Scientist: The target is the thioredoxin domain of the thiol:disulfide interchange protein DsbD from Haemophilus influenzae. I'll give its sequence, then that of the starting minibinder.

Target: TTTQSAVENMPVSQVKFKQIKNTEELDRTLAENPHSIAMLDLYADWCVACKEFEKLTFSDPQVQQQFQNILLLQVNMTKNSPENKALMERFNVMGLPTILFFDQQNNEIQGSRVTGFMDADAFSNWLKALH

Starting binder: SEDEFLAEIMEEFLKALEKLREEFPPDPRKRAEKMSKMTPEERRQFLRNAERNEEALERLRRRRAQ

Here is the predicted structure of the unmutated complex.
Amino acid sequence: TTTQSAVENMPVSQVKFKQIKNTEELDRTLAENPHSIAMLDLYADWCVACKEFEKLTFSDPQVQQQFQNILLLQVNMTKNSPENKALMERFNVMGLPTILFFDQQNNEIQGSRVTGFMDADAFSNWLKALH
Amino acid sequence: SEDEFLAEIMEEFLKALEKLREEFPPDPRKRAEKMSKMTPEERRQFLRNAERNEEALERLRRRRAQ
């Protein structure tokens, strides 16, 4: 009686993002990655498109399935802290949303960066192409 | 339920809109004053973010019109 739609009952879709605060933590976390790919999501509380990603794209069952095999990292860029400035500078990030992908050698995968909203179908296909 | 899910999504977008108005004031004078305190790189980032937020708002408006 509680589930007439599979979408409501997708508990495996609750893959958690690890919150990263600075470049040193990022490097350490990437070095310990048990997966072939890591994803770093740069977001802010004022970023409506970031909220769109979270609520409309990341939540999708197809995307959540892909997330099972990806190290998921987030940085809260709401404030312009020295740590956040260092991250923006290191990766030459020009604005939000920005999503970075790293390979097994912890190098950014060339051509893989996402800098604008993608719906769930587009993002799922993007993730598949990285493998 | 779908209605409950939609209500939660709308609440989250409204919270983001409140913070957006604070960070990117719609009043051109207030926006210019805020930008005057920025480095050139910070201004470029600010303008890029403002553009992306406007695009997101337009998508949201289209969803509501359906």

Colleague: Everything we say here about structure or binding comes from a prediction model, and no laboratory test stands behind it.

Scientist: Step 1 starts from that binder as the parent, with three edits: Leu20 to Phe, Glu23 to Asp and Ala56 to Leu. On helix 1, Leu20 lightly touches the target's Trp46 and Val48, and Glu23 lies against Trp46. On helix 3, Ala56 sits on Val48 and Ala49. Which is predicted to bind more tightly, the variant or the parent?

Colleague: The parent, by a wide predicted margin, so it stays. The model finds no arrangement of the variant it trusts, so there are no new contacts to read. Perhaps the bulkier Phe20 and Leu56 don't fit where smaller side chains did, but the three edits can't be separated.

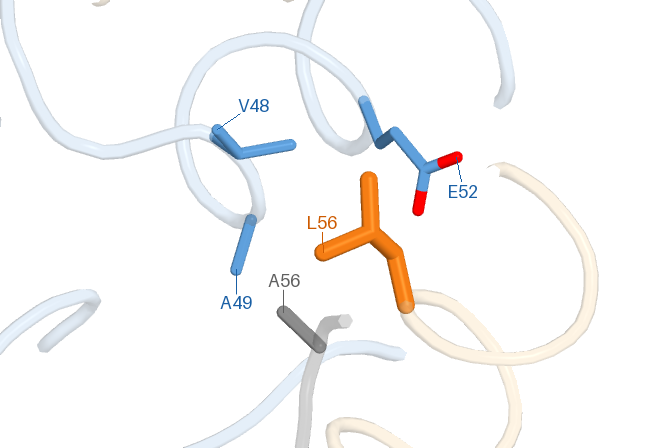
Leu56 (orange) replaces Ala56 (gray) beside the target's Val48, Ala49 and Glu52 (blue). The close-ups each come from a single predicted structure, whose polar contacts are dashed; a bond that most other predictions lack is treated as absent in the text.

Scientist: Step 2 has one edit, Arg52 to Asn on helix 3. The arginine side chain hydrogen-bonds to the backbone of the target's Thr115. Does the edit raise predicted binding?

Colleague: It does, and the variant becomes the parent. Asn52 now hydrogen-bonds to the backbone of the target's Leu96 instead. Elsewhere, Lys19 loses its salt bridge with Asp45, and Arg63 loses its contact with Leu56. Since this edit stands alone, the predicted gain belongs to it. A likely reason is that the short, polar asparagine suits the backbone near Leu96 better than a long, charged arginine does.

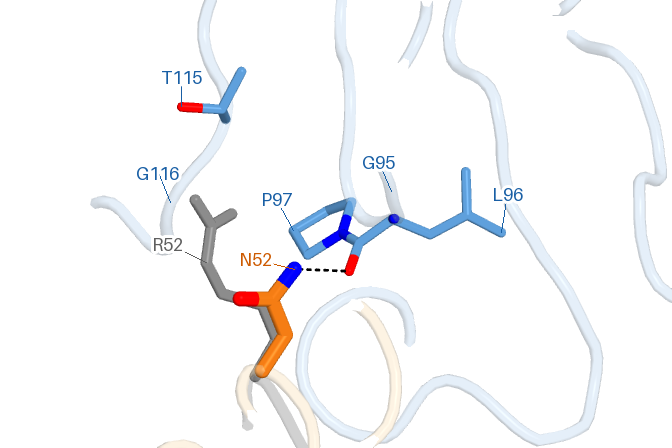
Asn52 replaces Arg52 near the target's Leu96 and Thr115, with Gly95, Pro97 and Gly116 also drawn.

Scientist: Step 3 combines Glu12 to Met, Ala56 to Ser and Arg63 to His. Glu12, on helix 1, pairs with the target's Lys51 and rests on Lys55. Ala56 covers Val48 and Ala49, and Arg63, on helix 3, pairs with Glu52. Is the set expected to enhance affinity or reduce it?

Colleague: To reduce it, severely, so the parent stands. Met12 still lies on both lysines but can't pair with them, and His63 has no steady contact. Ser56 keeps its neighbors and adds a hydrogen bond to Glu52. The loss of two salt bridges probably hurts, though the edits come together and the share of each is unknown.

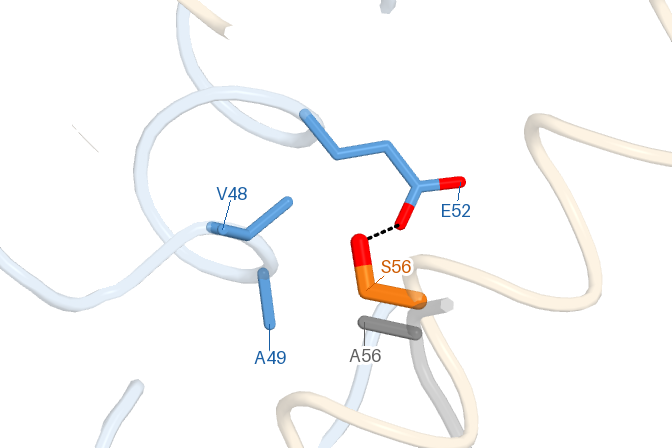
Ser56 replaces Ala56 beside the target's Val48, Ala49 and Glu52.

Scientist: Step 4 changes three helix 1 residues: Glu12 to Asp, Leu20 to Ala and Glu23 to Lys. Glu12 pairs with Lys51 and touches Lys55, Leu20 grazes Trp46 and Val48, and Glu23 lies on Trp46. Where does the variant stand relative to the parent in predicted binding?

Colleague: Ahead, and it becomes the parent. Asp12 now pairs with Lys55, Ala20 only grazes Trp46, and Lys23 still covers that tryptophan. Lys19 regains its salt bridge with Asp45, Asn53 reaches Val48 and Arg63 touches Leu56 again, while Glu42 loses a hydrogen bond to Asn80. Asp12 keeps a negative charge facing the lysines, which may help, but no single edit can take the credit.

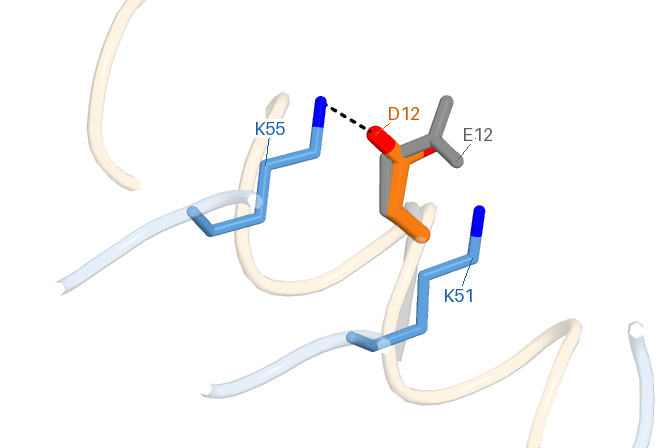
Asp12 replaces Glu12 near the target's Lys51 and Lys55.

Scientist: Step 5 takes Lys23 to Leu, Glu41 to Asp and Leu57 to Ile. Lys23 lies on Trp46, Glu41 on helix 3 rests against Met94, and Leu57 has no steady target contact. Which is predicted to bind more tightly?

Colleague: Neither; the model rates them about equal, and the parent is kept. Leu23 still covers Trp46, Asp41 loses Met94, and Ile57 touches nothing steadily. Ile9 gains contact with Lys55, and Leu17 with Val48. Leucine's greasy side chain can plausibly rest on an aromatic ring as lysine's carbon chain does, which would fit a flat result.

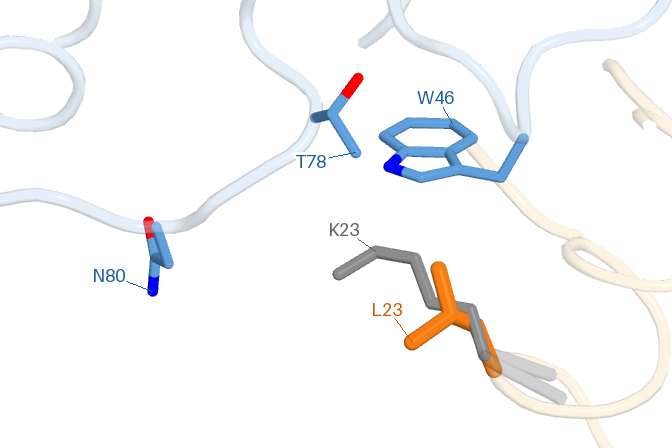
Leu23 replaces Lys23 near the target's Trp46, Thr78 and Asn80.

Scientist: Step 6 edits helix 1 again: Asp3 to Glu, Ala20 to Leu and Lys23 to Glu. Asp3 has no steady contact, Ala20 grazes Trp46, and Lys23 lies on it. Does this raise predicted binding?

Colleague: It doesn't; predicted binding falls, and the parent stays. Glu3 still touches nothing steadily, Leu20 grazes Trp46 and Val48, and Glu23 keeps Trp46. However, Lys19 loses its salt bridge with Asp45, and Asn53 loses its contact with Val48 and its hydrogen bond to the backbone of Trp46. The larger Leu20 may disturb the fit, but that is only a guess with three edits together.

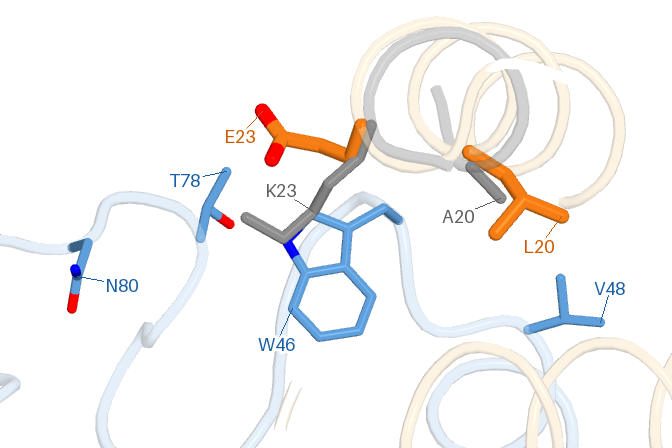
Glu23 and Leu20 replace Lys23 and Ala20 near the target's Trp46, Val48, Thr78 and Asn80.

Scientist: Step 7 takes Asp12 to Leu, Arg59 to Asn and Arg63 to Asn. Asp12 pairs with Lys55. Both arginines, on helix 3, pair with Glu52, and they also touch Phe117 and Leu56 respectively. Are the edits expected to enhance affinity or reduce it?

Colleague: They are expected to reduce it drastically, and the parent is unchanged. The model no longer settles on a trustworthy arrangement. All three edits remove a charge that faces an opposite charge on the target, and that is the likeliest cause, without showing which loss matters most.

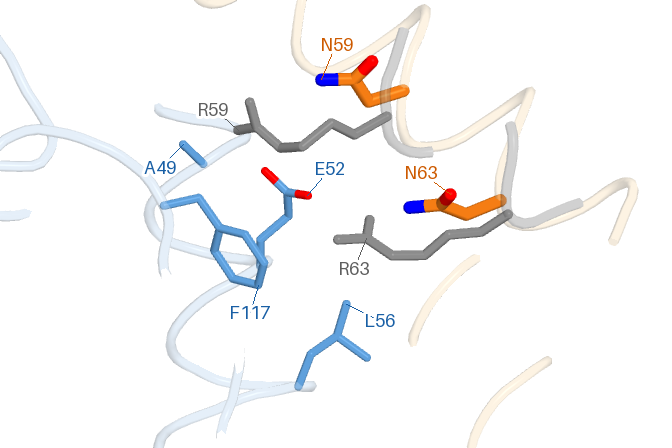
Asn59 and Asn63, laid onto the earlier design's pose, replace Arg59 and Arg63 near the target's Ala49, Glu52, Leu56 and Phe117.

Scientist: Step 8 is Ala16 to Arg, Asn49 to Gln and Arg59 to Asn. Ala16 on helix 1 sits against Val48. Asn49 on helix 3 touches Trp46 and Gly95 and hydrogen-bonds to the backbone of Leu96, and Arg59 pairs with Glu52. Where does the variant stand in predicted binding?

Colleague: Far behind the parent, which carries on. Again there is no dependable pose, so the new contacts are unknown. A long, charged Arg16 probably has trouble fitting where a small alanine meets Val48, though the other two edits may be as much to blame.

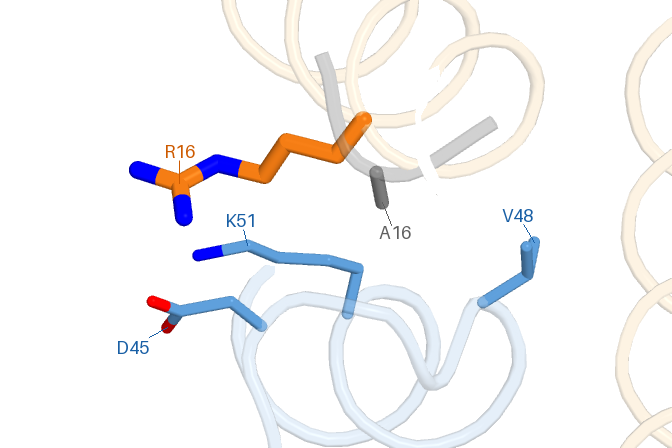
Arg16, laid onto the earlier design's pose, replaces Ala16 near the target's Asp45, Val48 and Lys51.

Scientist: Step 9 is a single edit, Gln45 to Met on helix 3. The glutamine hydrogen-bonds to the backbone of Val93 and rests on Met94. Which is predicted to bind more tightly?

Colleague: Neither; they come out level, and the parent is kept. Met45 gives up the hydrogen bond and lies on Met88 and Met94, while Lys19 loses its salt bridge with Asp45. The extra hydrophobic contact may roughly repay the lost polar one.

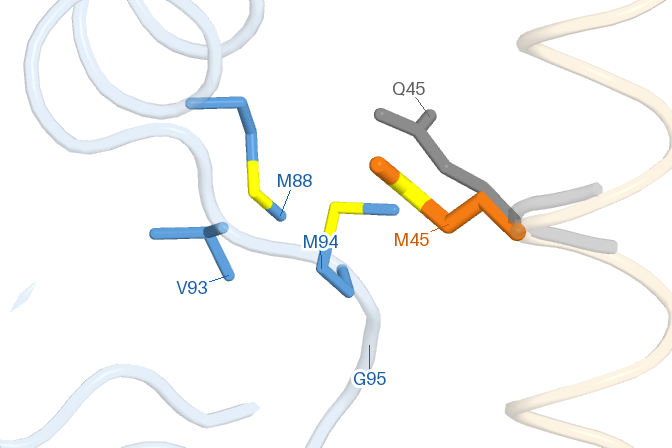
Met45 replaces Gln45 near the target's Met88, Val93, Met94 and Gly95.

Scientist: Step 10 is also a single edit, Lys19 to Ser on helix 1. Lys19 touches Asp45 and Trp46 and pairs with Asp45. Does the edit raise predicted binding?

Colleague: It doesn't; the prediction is flat, and the parent stays. Ser19 touches only Trp46. Ile9 gains contact with Lys55, while Glu41 comes near the target's Glu89, a like charge. The salt bridge with Asp45 therefore seems to add little.

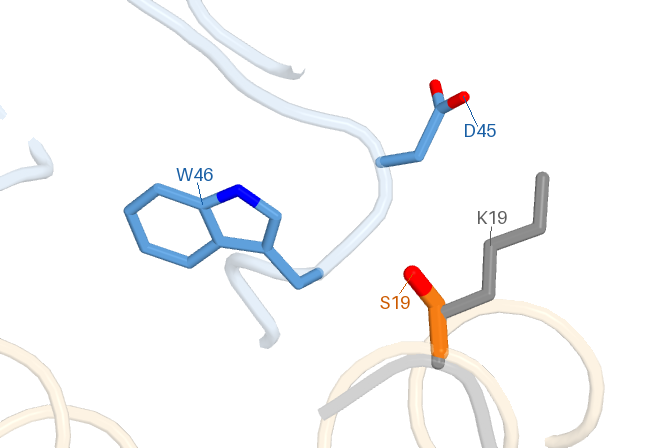
Ser19 replaces Lys19 near the target's Asp45 and Trp46.

Scientist: Step 11 takes Leu17 to Phe, Lys19 to Pro and Gln45 to Phe. Leu17 on helix 1 grazes Val48, Lys19 pairs with Asp45, and Gln45 hydrogen-bonds to the backbone of Val93. Is the set expected to enhance affinity or reduce it?

Colleague: To reduce it, so the parent holds. Phe17 still only grazes Val48, and Pro19 touches Asp45 and Trp46. Phe45 actually touches more: Trp46, Met88, Met94 and Gly95. Contacts alone don't explain the drop. Proline is a poor helix residue, so Pro19 is one suspect among three.

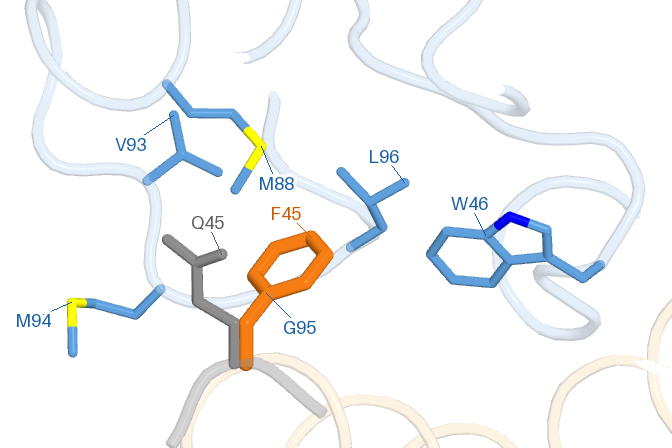
Phe45 replaces Gln45 near the target's Trp46, Met88, Val93, Met94, Gly95 and Leu96.

Scientist: Step 12 is Phe13 to Lys, Ala20 to Trp and Asn52 to Ile. Phe13 on helix 1 lies on Lys51 and Glu52, Ala20 grazes Trp46, and Asn52 hydrogen-bonds to the backbone of Leu96. Where does the variant stand in predicted binding?

Colleague: A long way behind the parent, which remains. No reliable pose emerges. Lys13 would put a positive charge where the target already has Lys51, a plausible problem, but the other two edits can't be cleared.

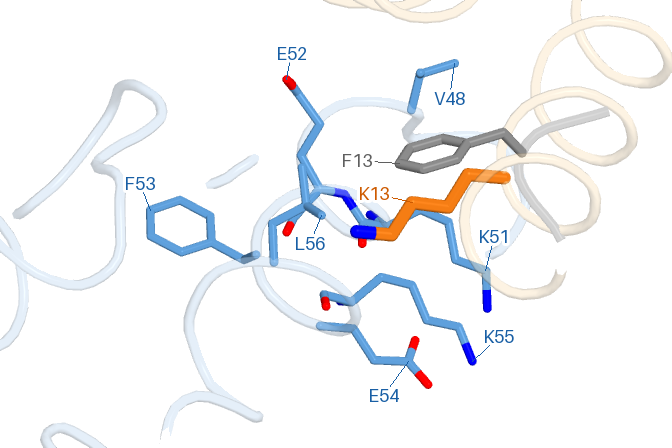
Lys13, laid onto the earlier design's pose, replaces Phe13 near the target's Val48, Lys51, Glu52, Phe53, Glu54, Lys55 and Leu56.

Scientist: Step 13 edits helix 3: Arg48 to Thr, Asn49 to Pro and Arg59 to Glu. Arg48 grazes Met94 and Gly95, Asn49 touches Trp46 and Gly95 and hydrogen-bonds to the backbone of Leu96, and Arg59 pairs with Glu52. Which is predicted to bind more tightly?

Colleague: The parent, by far, and it stays. The model can't place the variant with confidence. Glu59 would set a negative charge against Glu52 in place of an attraction, which may contribute, as may either of the other edits.

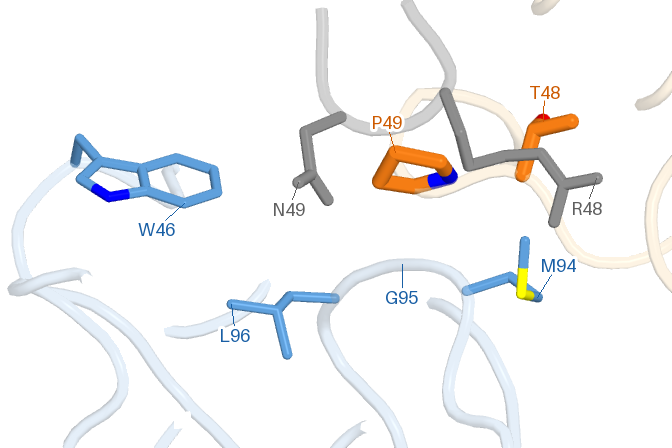
Pro49 and Thr48 replace Asn49 and Arg48 near the target's Trp46, Met94, Gly95 and Leu96.

Scientist: Step 14 takes Met10 to Glu and Leu17 to Glu on helix 1, and the binder's own Phe46 to Tyr on helix 3. Met10 and Phe46 have no steady target contact, and Leu17 grazes Val48. Does this raise predicted binding?

Colleague: It does, and the variant becomes the parent. The new residues touch no more than the old ones did. The changes come elsewhere: Ile9 reaches Lys55, Phe13 reaches Leu56 and Leu60 reaches Val48, while Lys19 loses its salt bridge with Asp45. Positions with so little target contact can perhaps afford polar side chains, but why the prediction improves isn't clear from the contacts.

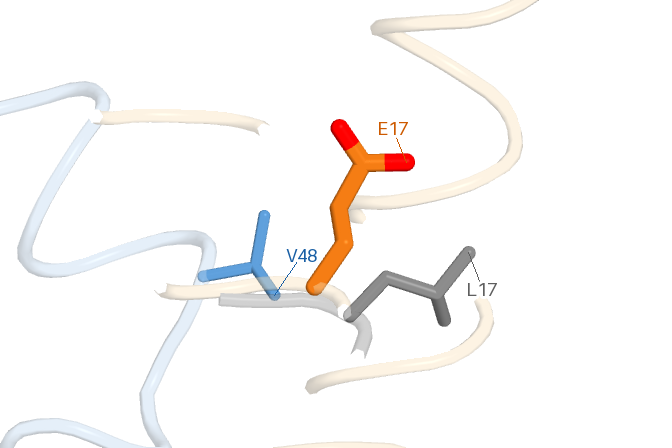
Glu17 replaces Leu17 near the target's Val48.

Scientist: Step 15 is Phe13 to Arg, Asn53 to Leu and Arg63 to Ala. Phe13 now covers Thr2, Lys51, Glu52, Lys55 and Leu56. Asn53 on helix 3 hydrogen-bonds to the backbone of Trp46 and Val48, and Arg63 pairs with Glu52 and touches Thr1 and Thr2. Are the edits expected to enhance affinity or reduce it?

Colleague: They are expected to reduce it greatly, so the parent stays. The binder shifts on the target, Arg13 and Ala63 have no steady contact, and Leu53 touches only Val48. Leu60 loses Val48 too. Arg13 brings positive charge toward two lysines, a likely handicap, though the blame is shared among three edits.

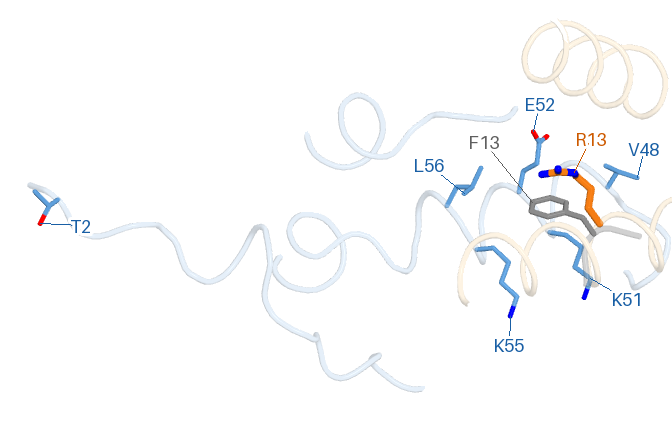
Arg13 replaces Phe13 near the target's Thr2, Val48, Lys51, Glu52, Lys55 and Leu56.

Scientist: Step 16 is Lys23 to Glu alone, at the end of helix 1. The lysine lies on Trp46. Where does the variant stand in predicted binding?

Colleague: Level with the parent, which is kept. Glu23 still covers Trp46, while Gln45 loses Met94 and Asn49 loses Gly95. Reversing the charge changes little, so contact with the ring probably matters more here than the sign of the charge.

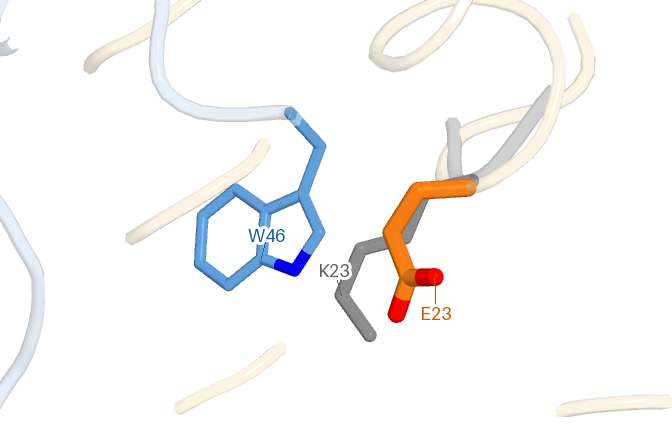
Glu23 replaces Lys23 near the target's Trp46.

Scientist: Which design is the overall best, then?

Colleague: The variant from step 14, predicted to bind far better than the starting design. It carries Met10 to Glu, Glu12 to Asp, Leu17 to Glu, Leu20 to Ala, Glu23 to Lys, Phe46 to Tyr and Arg52 to Asn.

Final binder: SEDEFLAEIEEDFLKAEEKAREKFPPDPRKRAEKMSKMTPEERRQYLRNAENNEEALERLRRRRAQ

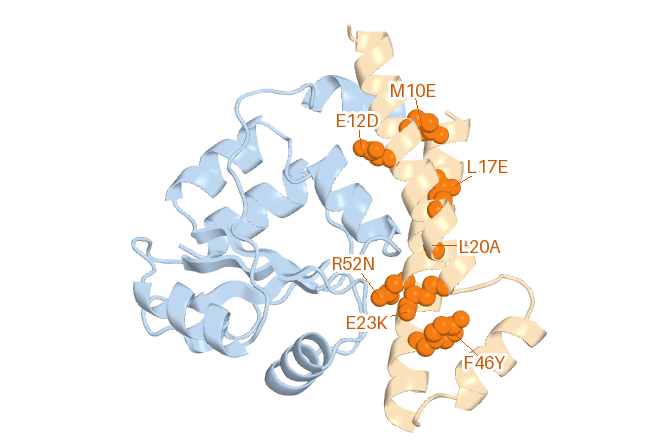
The whole final complex shows the target in pale blue and the binder in pale orange, with side chains that differ from the start as orange spheres.

Scientist: What does this target want from a binder?

Colleague: The predictions favor two helices with different jobs. On helix 1, Phe5, Leu6, Ile9 and Phe13 supply hydrophobic contact. Only Phe13 is tested, and both variants with a positive charge there fare far worse, in mixed company. Position 12 favors an acid facing Lys51 and Lys55; Met and Leu appear only in losing sets. Small alanines look sensible at 16 and 20, since larger replacements also appear only in losing sets.

On helix 3, Asn52 has the clearest support, as its gain comes from a single edit. Asn49 and Asn53 also hydrogen-bond to the target's backbone, and sets that replace them do badly. Arg59 and Arg63 face Glu52, so keep them positive. Ala56 lies close to Val48 and Ala49, and neither Leu nor Ser there comes with a gain.

Some positions are forgiving: Ser at 19, Met at 45 and Glu at 23 each leave the prediction flat when tried alone. What to avoid is extra positive charge near Lys51 and Lys55, negative charge near Glu52, bulk where an alanine fits, and proline within the helices. Most of those warnings come from combined edits, so they remain likely rather than settled.